User: The target is an invasion associated locus B family protein from Azospirillum.

Target sequence: MLGLLVVGIAPALAQPVPWMIGNAKGWFTATKTDDKGNKLAIVCDAATQEQAAIMYMPRIPVRGIGQIKVSLGLDGTVVPAGSWQIIQGGVAIKDYATVVDLAEKMSEALMIDIFPGDQPGASFDSFGFEEVSKGLAQACGR

Starting minibinder sequence: RKKLSDLSPEQRKEFEEIFEEIAEQYGDFFDEDEYYEDFDDENGGYSWREAFQEILYWLIYFN

Co-folded model of the target and the binder:
Amino acid sequence: MLGLLVVGIAPALAQPVPWMIGNAKGWFTATKTDDKGNKLAIVCDAATQEQAAIMYMPRIPVRGIGQIKVSLGLDGTVVPAGSWQIIQGGVAIKDYATVVDLAEKMSEALMIDIFPGDQPGASFDSFGFEEVSKGLAQACGR
Amino acid sequence: RKKLSDLSPEQRKEFEEIFEEIAEQYGDFFDEDEYYEDFDDENGGYSWREAFQEILYWLIYFN
């Protein structure tokens, strides 16, 4: 049974969950879950265009308190992403200009890796990111 | 200071409406239980929903 080929099969095809977008009460949101359950999100308040964040919520919580330096890997090229705040096991950055700049760089990559300090990181593909880029341009005023 | 508990009742209601609408749009993003067996006793208790909620609170209200 190949199963399910399933499927396999569909699954073996390993079709990724695309980046998803939404709008809630004036907030543009974009979210992605990788194949291990790590989650990455971008949010922006379209009403003011002054509040935005990128959030990384890994399956294994980030250790530490306060801030941690985060690096991105954009198609294997390391890009320092600044110091992000550790909150409830996730990490986030909310400097509007930095968020917009990082999101633009992410839109040019096929794979986005993210590493909080020297702790385990995660990789997210860019399947579906075109809609994220369009929505961010419209909501955040890039 | 993360202060979800410090919001006035009116602010808390407003915040909860934003977060709940986001969560409904992304139901499975926060509540993925498709394969339930076995996942992870090792990390017990960690909740992406709580992490997202606290980060969103921090973004909106913590300057």
């Amino acid at each position: 049974m190949l199963g399910l080929l399933v499927v396999g099969i569909a699954p073996a095809l390993a079709q990724p969950v695309p980046w998803m977008i939404g709008n809630a009460k004036g907030w543009f949101t974009a979210t992605k879950t990788d194949d291990k359950g790590n989650k990455l999100a971008i949010v922006c308040d379209a009403a003011t265009q002054e509040q935005a964040a990128i959030m990384y919520m890994p399956r294994i919580p980030v250790r530490g308190i306060g801030q941690i330096k985060v690096s991105l890997g954009l198609d294997g090229t390391v890009v320092p992403a600044g110091s992000w705040q550790i909150i409830q096991g996730g990490v986030a950055i909310k400097d509007y200009a930095t968020v917009v700049d990082l999101a633009e760089k992410m839109s040019e990559a096929l794979m986005i890796d993210i590493f909080p300090g020297d702790q385990p990181g995660a990789s997210f593909d860019s399947f579906g990111f075109e809609e994220v880029s369009k929505g961010l341009a419209q909501a955040c005023g890039r | 200071r993360k202060k979800l508990s410090d919001l006035s009742p009116e602010q808390r209601k407003e915040f909860e409406e934003i977060f709940e609408e986001i969560a409904e749009q992304y139901g499975d993003f926060f509540d993925e239980d498709e394969y339930y067996e076995d996942f992870d006793d090792e990390n017990g208790g960690y909740s992406w929903r709580e992490a997202f909620q606290e980060i969103l609170y921090w973004l909106i209200y913590f300057n």

Advisor: All structures and effects on binding described here are computed predictions, not laboratory measurements.

User: Consider W48T+L59Q in the binder. Does it raise, lower, or preserve predicted binding?

Advisor: It roughly preserves it, so the starting design remains the baseline. Binder Trp48, in the second helix, rests against target Lys39. Threonine keeps that contact, adds a hydrogen bond to the lysine and reaches target Met57. Further along the helix, Gln59 retains leucine's contacts with target Trp27, Ala53 and Lys94 but loses Gln51 and Ala52. The gains and losses may offset each other.

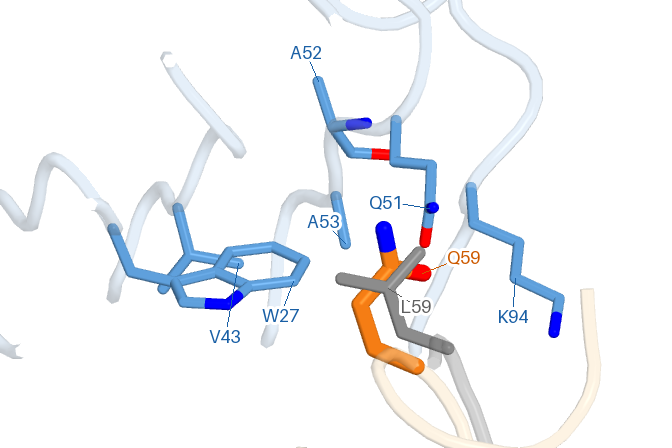
L59Q near target Trp27, Gln51 and Lys94, with the old side chain gray, the new one orange and target residues blue. In every panel, a dashed line is a polar contact in that particular model; the discussion ignores those that don't recur across predictions.

User: Does Y26N+F52H give better affinity than the baseline has?

Advisor: No, predicted affinity is poorer. Binder Tyr26, in the first helix, lies across target strand residues Met20, Ile21, Thr29 and Thr31. Asparagine hydrogen-bonds to both threonines but gives up the ring's packing and its bonds to the target backbone. In the second helix, His52 keeps target Met57 but loses Met55. Either loss of packing could be responsible.

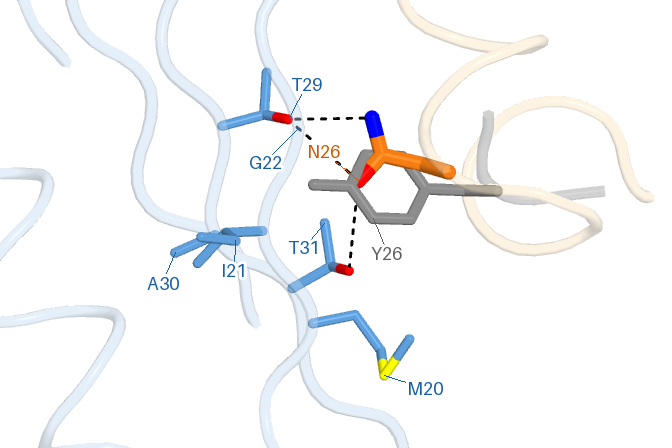
Y26N beside target Met20, Ile21, Thr29 and Thr31.

User: Label Q25R+Y26D as gain, loss, or neutral for binding.

Advisor: Neutral, as modelled. Binder Arg25 exchanges glutamine's hydrogen bond to the backbone of target Asn23 for contact with Gly22. Binder Asp26 loses much of tyrosine's footprint, but touches target Met20 and hydrogen-bonds to Thr31. Tyrosine thus appears replaceable, which casts some suspicion on F52H in the previous step.

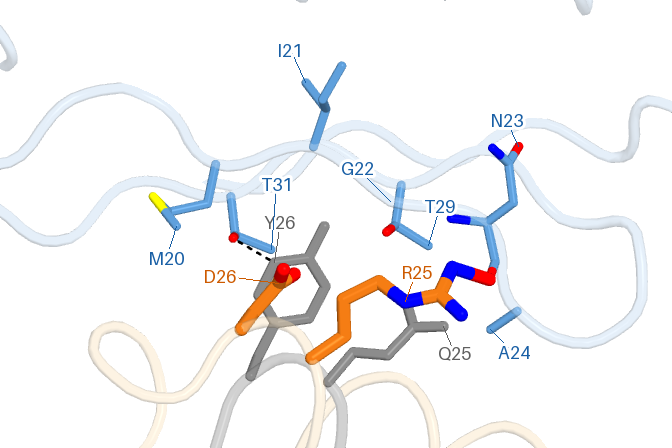
Y26D and Q25R with target Met20, Gly22, Asn23 and Thr31.

User: Is Q25K+L59V predicted to strengthen or weaken binding?

Advisor: Neither; predicted binding stays about the same. Like arginine, binder Lys25 touches target Gly22 and drops the bond to Asn23. The shorter binder Val59 no longer reaches target Ala52 or Lys94, but keeps Trp27, Ala53 and a hydrogen bond from its own backbone to Gln51, which may be enough.

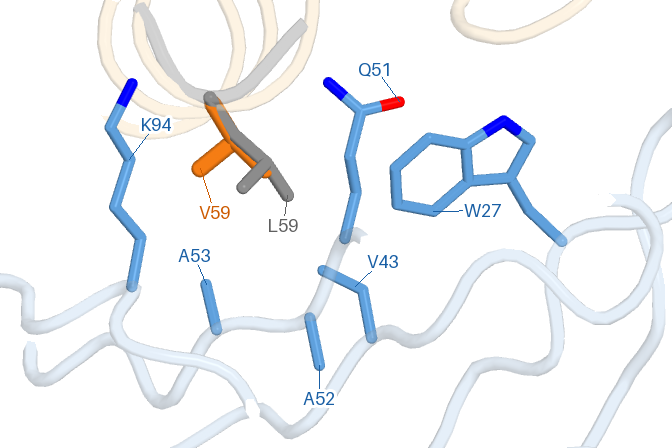
L59V among target Trp27, Gln51, Ala53 and Lys94.

User: Predict the outcome of Y46L+F52I on complex formation.

Advisor: Complex formation is predicted to be disfavoured. Tyr46, in the binder's loop, hydrogen-bonds to the backbone of target Pro58 and lies against loop residues Pro58, Arg59, Pro61 and Gly89; leucine keeps only Pro61. Binder Ile52 loses target Met55, just as histidine did. Phenylalanine may be needed to span target Met55 and Met57, though neither step isolates it.

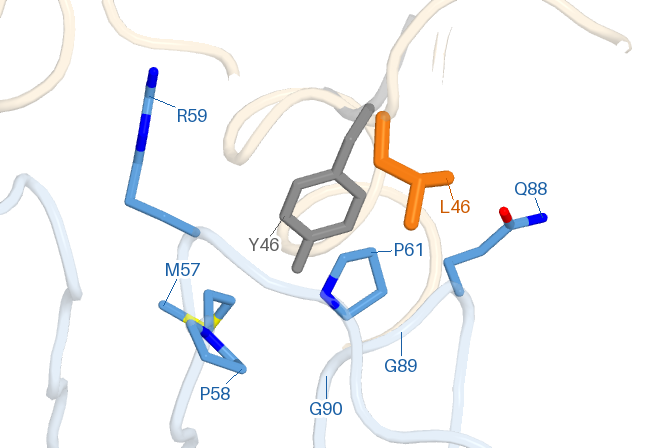
Y46L facing target Pro58, Arg59, Pro61 and Gly89.

User: Predict the direction in which I55M+F62V shifts affinity.

Advisor: Upward; predicted affinity rises, and this variant becomes the baseline. Binder Ile55, in the second helix, touches target Met55, Ile87 and Ala92. Methionine keeps these and extends to target Met57, Gly90 and Val91, suggesting that a long, flexible side chain fits this hydrophobic patch better. Near the binder's end, Val62 makes the same backbone hydrogen bond to target Lys94 as phenylalanine did. The contacts point toward I55M, but the substitutions are not tested separately.

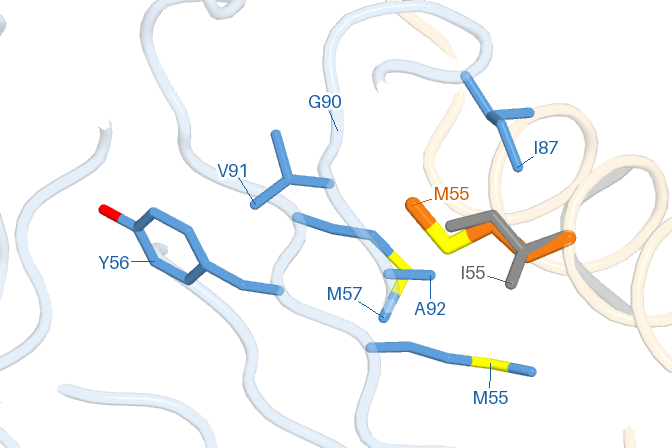
I55M against target Met55, Met57, Ile87, Val91 and Ala92.

User: Consider F29I+E50M. Does it raise, lower, or preserve binding?

Advisor: It is predicted to preserve it. Binder Phe29, in the first helix, contacts target Thr31, Lys39 and Met57. Isoleucine touches target Met20 and Lys39 instead, without the former backbone hydrogen bond to that lysine. Binder position 50 only grazes target Gln88 with either side chain, so the added hydrophobicity probably has little to act on.

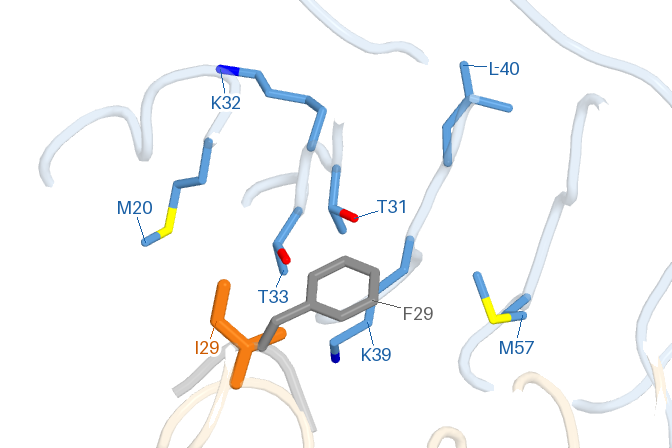
F29I near target Met20, Thr31, Lys39 and Met57.

User: Does Y26H+W48Q give better affinity than the baseline has?

Advisor: Yes, far better predicted affinity, and both substitutions join the baseline. Binder His26 gives up tyrosine's bonds to the target backbone, but hydrogen-bonds to Thr31 as well as Thr29 and lies against Met20, Ile21 and Ala30. Binder Gln48 replaces tryptophan's broad packing with hydrogen bonds to the backbone of target Gly37, Met57 and Pro58, while still touching Lys39. Both new side chains seem to pair well with exposed polar groups, and neither can take sole credit. A salt bridge also forms between binder Glu21 and target Lys25.

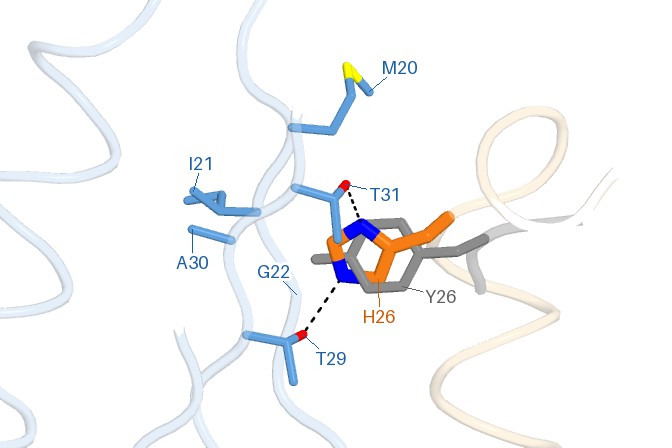
Y26H beside target Met20, Thr29, Ala30 and Thr31.

User: Label A51N+L59V as gain, loss, or neutral for binding.

Advisor: The prediction is neutral. Binder Asn51, in the second helix, adds target Met57 to alanine's contact with Gln88. Binder Val59 keeps target Trp27 and Ala53 but falls short of Val43, Ala52, Met55 and Lys94. Binder Tyr46 also loses much of its hold on the target's loops, with no clear net cost.

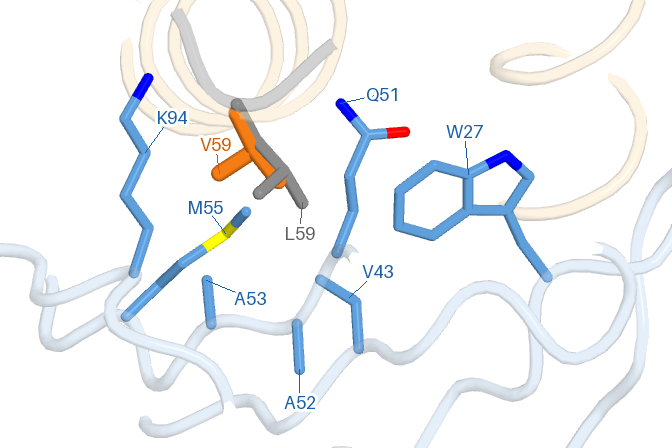
L59V with target Trp27, Val43, Ala53 and Met55.

User: Is A51N+I60K predicted to strengthen or weaken binding?

Advisor: It is predicted to weaken it. Binder Asn51 now hydrogen-bonds to the backbone of target Ile87 and Gly90. Binder Lys60, at the end of the second helix, touches target Trp27 as isoleucine did and adds a backbone bond to Gln51. These local gains do not explain the result. The cost may lie elsewhere, since binder Tyr46 and Gln48 both lose their bonds to target Pro58.

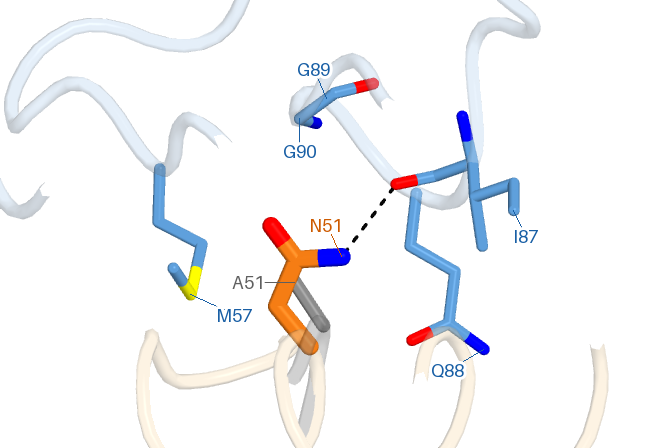
A51N near target Met57, Ile87, Gln88 and Gly90.

User: Predict the outcome of H26L+Q48I on complex formation.

Advisor: It is predicted to be disfavoured. Binder Leu26 retains only a contact with target Thr31. Binder Ile48 still touches target Lys39 and Met57, but cannot make glutamine's hydrogen bonds to the target backbone. The Glu21 salt bridge from the binder disappears too. A plausible reading is that aliphatic side chains leave the target's polar groups here without partners.

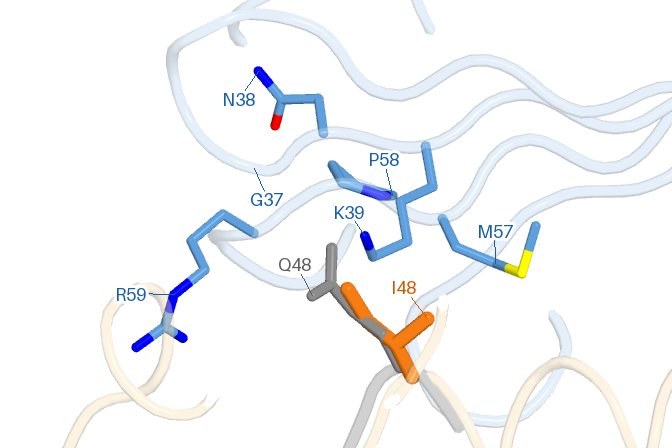
Q48I facing target Gly37, Lys39, Met57 and Pro58.

User: In which direction does I18Y+M55W shift affinity?

Advisor: Downward; predicted affinity drops sharply. In the first helix, binder Tyr18 stays against target Lys25 and replaces isoleucine's packing against Trp27 with a hydrogen bond. Binder Trp55 gains target Ala53 but loses Met57, Gly90 and Val91. The rigid indole may be unable to follow the surface as methionine does, although Tyr18 could share the blame.

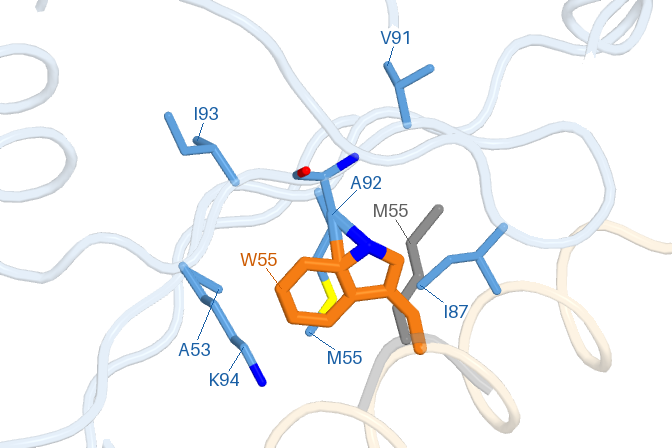
M55W against target Ala53, Met55, Ile87 and Ala92.

User: Consider E34F+L56Y. Does it raise, lower, or preserve binding?

Advisor: It lowers predicted binding. Both original residues have only marginal contact with the target. Phe34, in the binder's loop, now settles against target Arg59, and Tyr56, in its second helix, against target Trp27 and Met55. Meanwhile, binder Ile18 loses target Trp27, and binder His26 loses target Met20 and the bond to Thr29. Extra bulk may disturb better contacts than it creates.

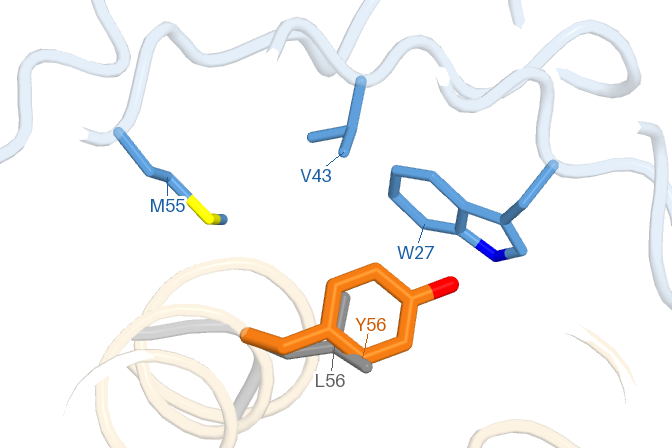
L56Y beside target Trp27, Val43 and Met55.

User: Does D31G+E34D give better affinity than the baseline has?

Advisor: No, predicted affinity is about equal. Both positions lie in the binder's loop. Gly31 loses aspartate's faint contact with target Lys39, while Asp34 skims target Arg59 much as glutamate did. Neither acidic residue seems to contribute much, despite the positive charges nearby.

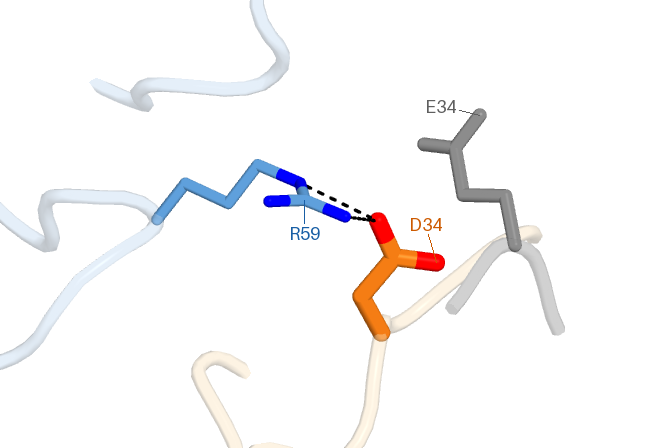
E34D near target Arg59, with the old binder laid onto the new pose.

User: Label M55F+I60P as gain, loss, or neutral for binding.

Advisor: A large predicted loss. Binder Phe55 loses target Met57, Gly90 and Val91, as tryptophan did. Binder Pro60 leaves target Trp27 and may distort the end of the helix, where neighbouring Leu59 loses its backbone bond to target Gln51. Both aromatic replacements at binder position 55 accompany large losses, which suggests a poor fit, though each comes with another substitution.

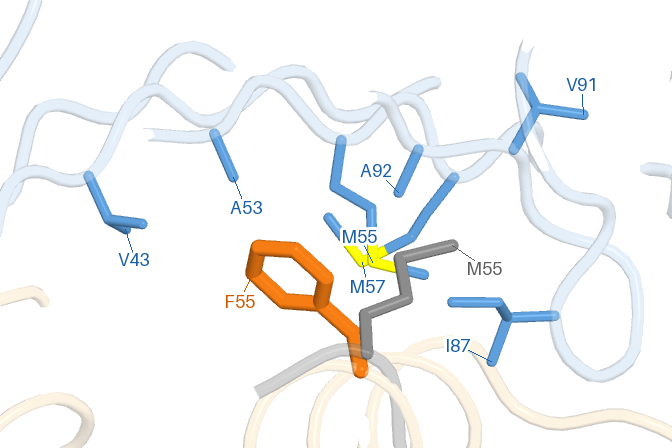
M55F among target Met55, Met57, Ile87, Val91 and Ala92.

User: Is H26V+E37A predicted to strengthen or weaken binding?

Advisor: It is predicted to weaken it. Like leucine, binder Val26 touches only target Thr31 and loses the hydrogen bonds to both threonines. The salt bridge from binder Glu21 to target Lys25 goes again. Glu37, in the binder's loop, merely brushes target Arg59 and alanine makes no lasting contact, so losing histidine is the likelier cause.

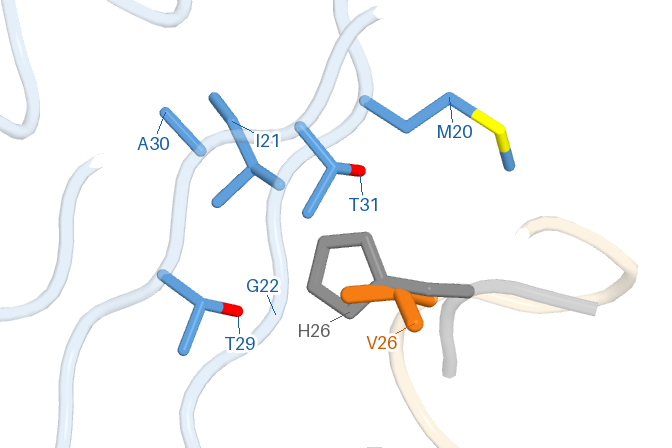
H26V with target Met20, Ile21, Thr29 and Thr31.

User: Predict the outcome of D40E+L59V on complex formation.

Advisor: It is predicted to leave complex formation essentially unaffected. Binder loop position 40 has no persistent contact with the target as either acid. Binder Val59 again covers less surface than leucine, but keeps target Trp27, Ala53 and its backbone bond to Gln51. Leucine's extra reach appears dispensable.

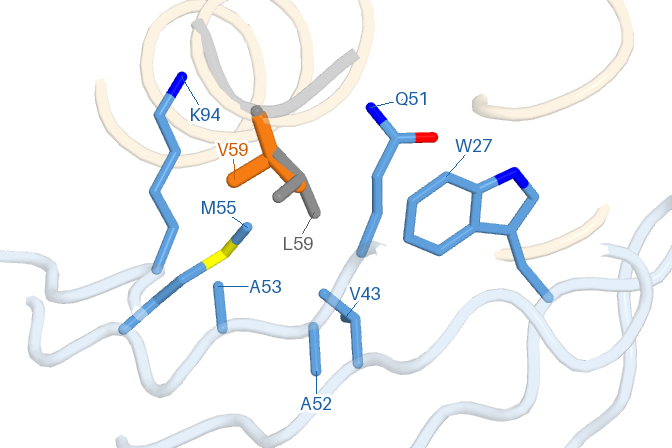
L59V near target Trp27, Gln51, Ala53 and Met55.

User: Predict the direction in which E37A+Y46K shifts affinity.

Advisor: Neither direction; predicted affinity is about unchanged. Neither binder Ala37 nor Lys46 holds on to the target, so tyrosine's bond to target Pro58 and its contacts with Pro61, Gln88 and Gly89 vanish at little apparent cost. This supports H26V as the harmful partner of E37A earlier. More tentatively, since the baseline has changed, it points to F52I in Y46L+F52I.

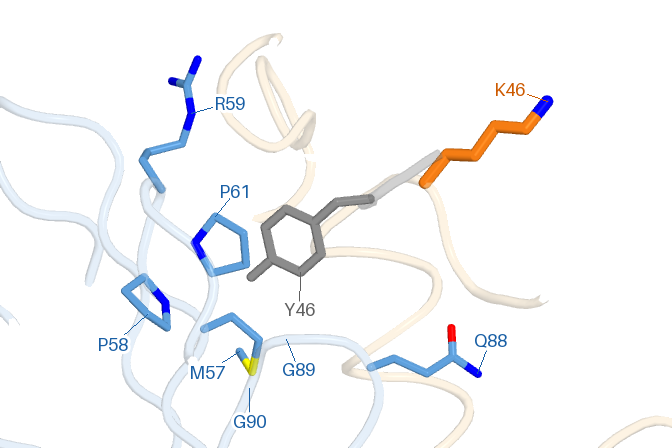
Y46K facing target Pro58, Pro61, Gln88 and Gly89.

User: Consider E21Q+Q25A. Does it raise, lower, or preserve binding?

Advisor: It is expected to preserve it, and the baseline stands. In the first helix, binder Gln21 touches target Lys25 without a salt bridge, but binder Glu17 forms one instead, perhaps compensating. Binder Ala25 loses the bond to the backbone of target Asn23, which also seemed expendable with arginine or lysine in its place.

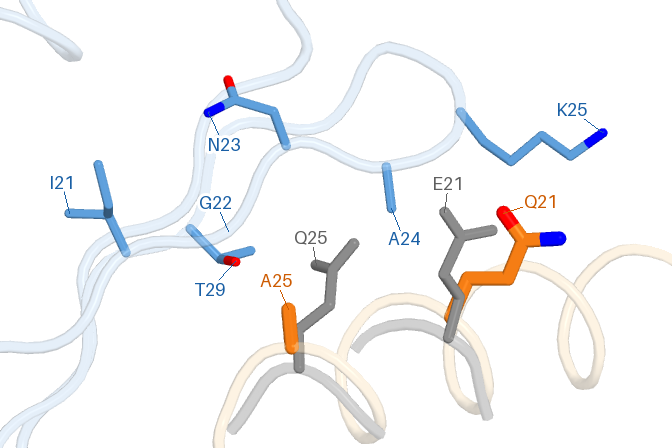
Q25A and E21Q beside target Gly22, Asn23, Ala24 and Lys25.

User: Which design is best overall, and what does this target want from a binder?

Advisor: The best carries Y26H+W48Q+I55M+F62V. It is predicted to bind far better than the start, with a confidently modelled interface.

Final sequence: RKKLSDLSPEQRKEFEEIFEEIAEQHGDFFDEDEYYEDFDDENGGYSQREAFQEMLYWLIYVN

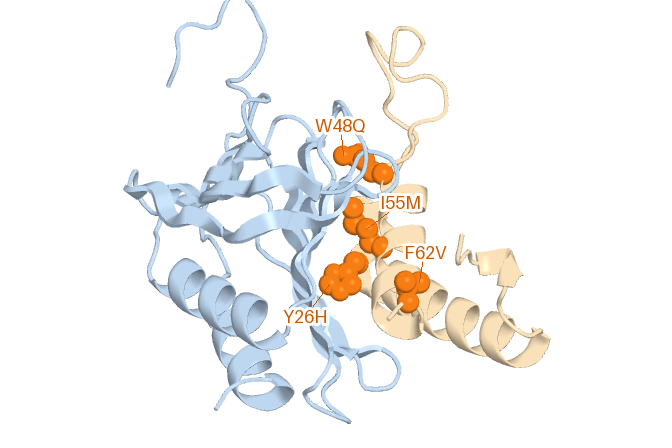
The final complex, with the target pale blue, the binder pale orange and side chains that differ from the start as orange spheres.

The predictions favour a hydrophobic centre on the binder's second helix, flanked by well-placed hydrogen bonds. Flexible methionine suits binder position 55, against target Met55, Met57, Ile87 and Val91, while phenylalanine at 52 spans the target's methionines. Histidine at binder position 26 combines ring packing with bonds to target Thr29 and Thr31, and glutamine at 48 pairs with the target backbone at Gly37, Met57 and Pro58. Binder Ile18 and Ile60 cover target Trp27. Binder Trp58 lies against target Ile87 and Ala92 through Lys94, although no step tests it.

The predictions tolerate valine at binder position 59, and the substitutions tried at 21, 25, 29, 31, 37, 40 and 50. They argue against aliphatic residues at 26, aromatic rings at 55, and histidine or isoleucine at 52. Less clearly, they discourage lysine or proline at 60 and added aromatic bulk at 18, 34 and 56. Because the substitutions come in pairs, each of these preferences remains an inference.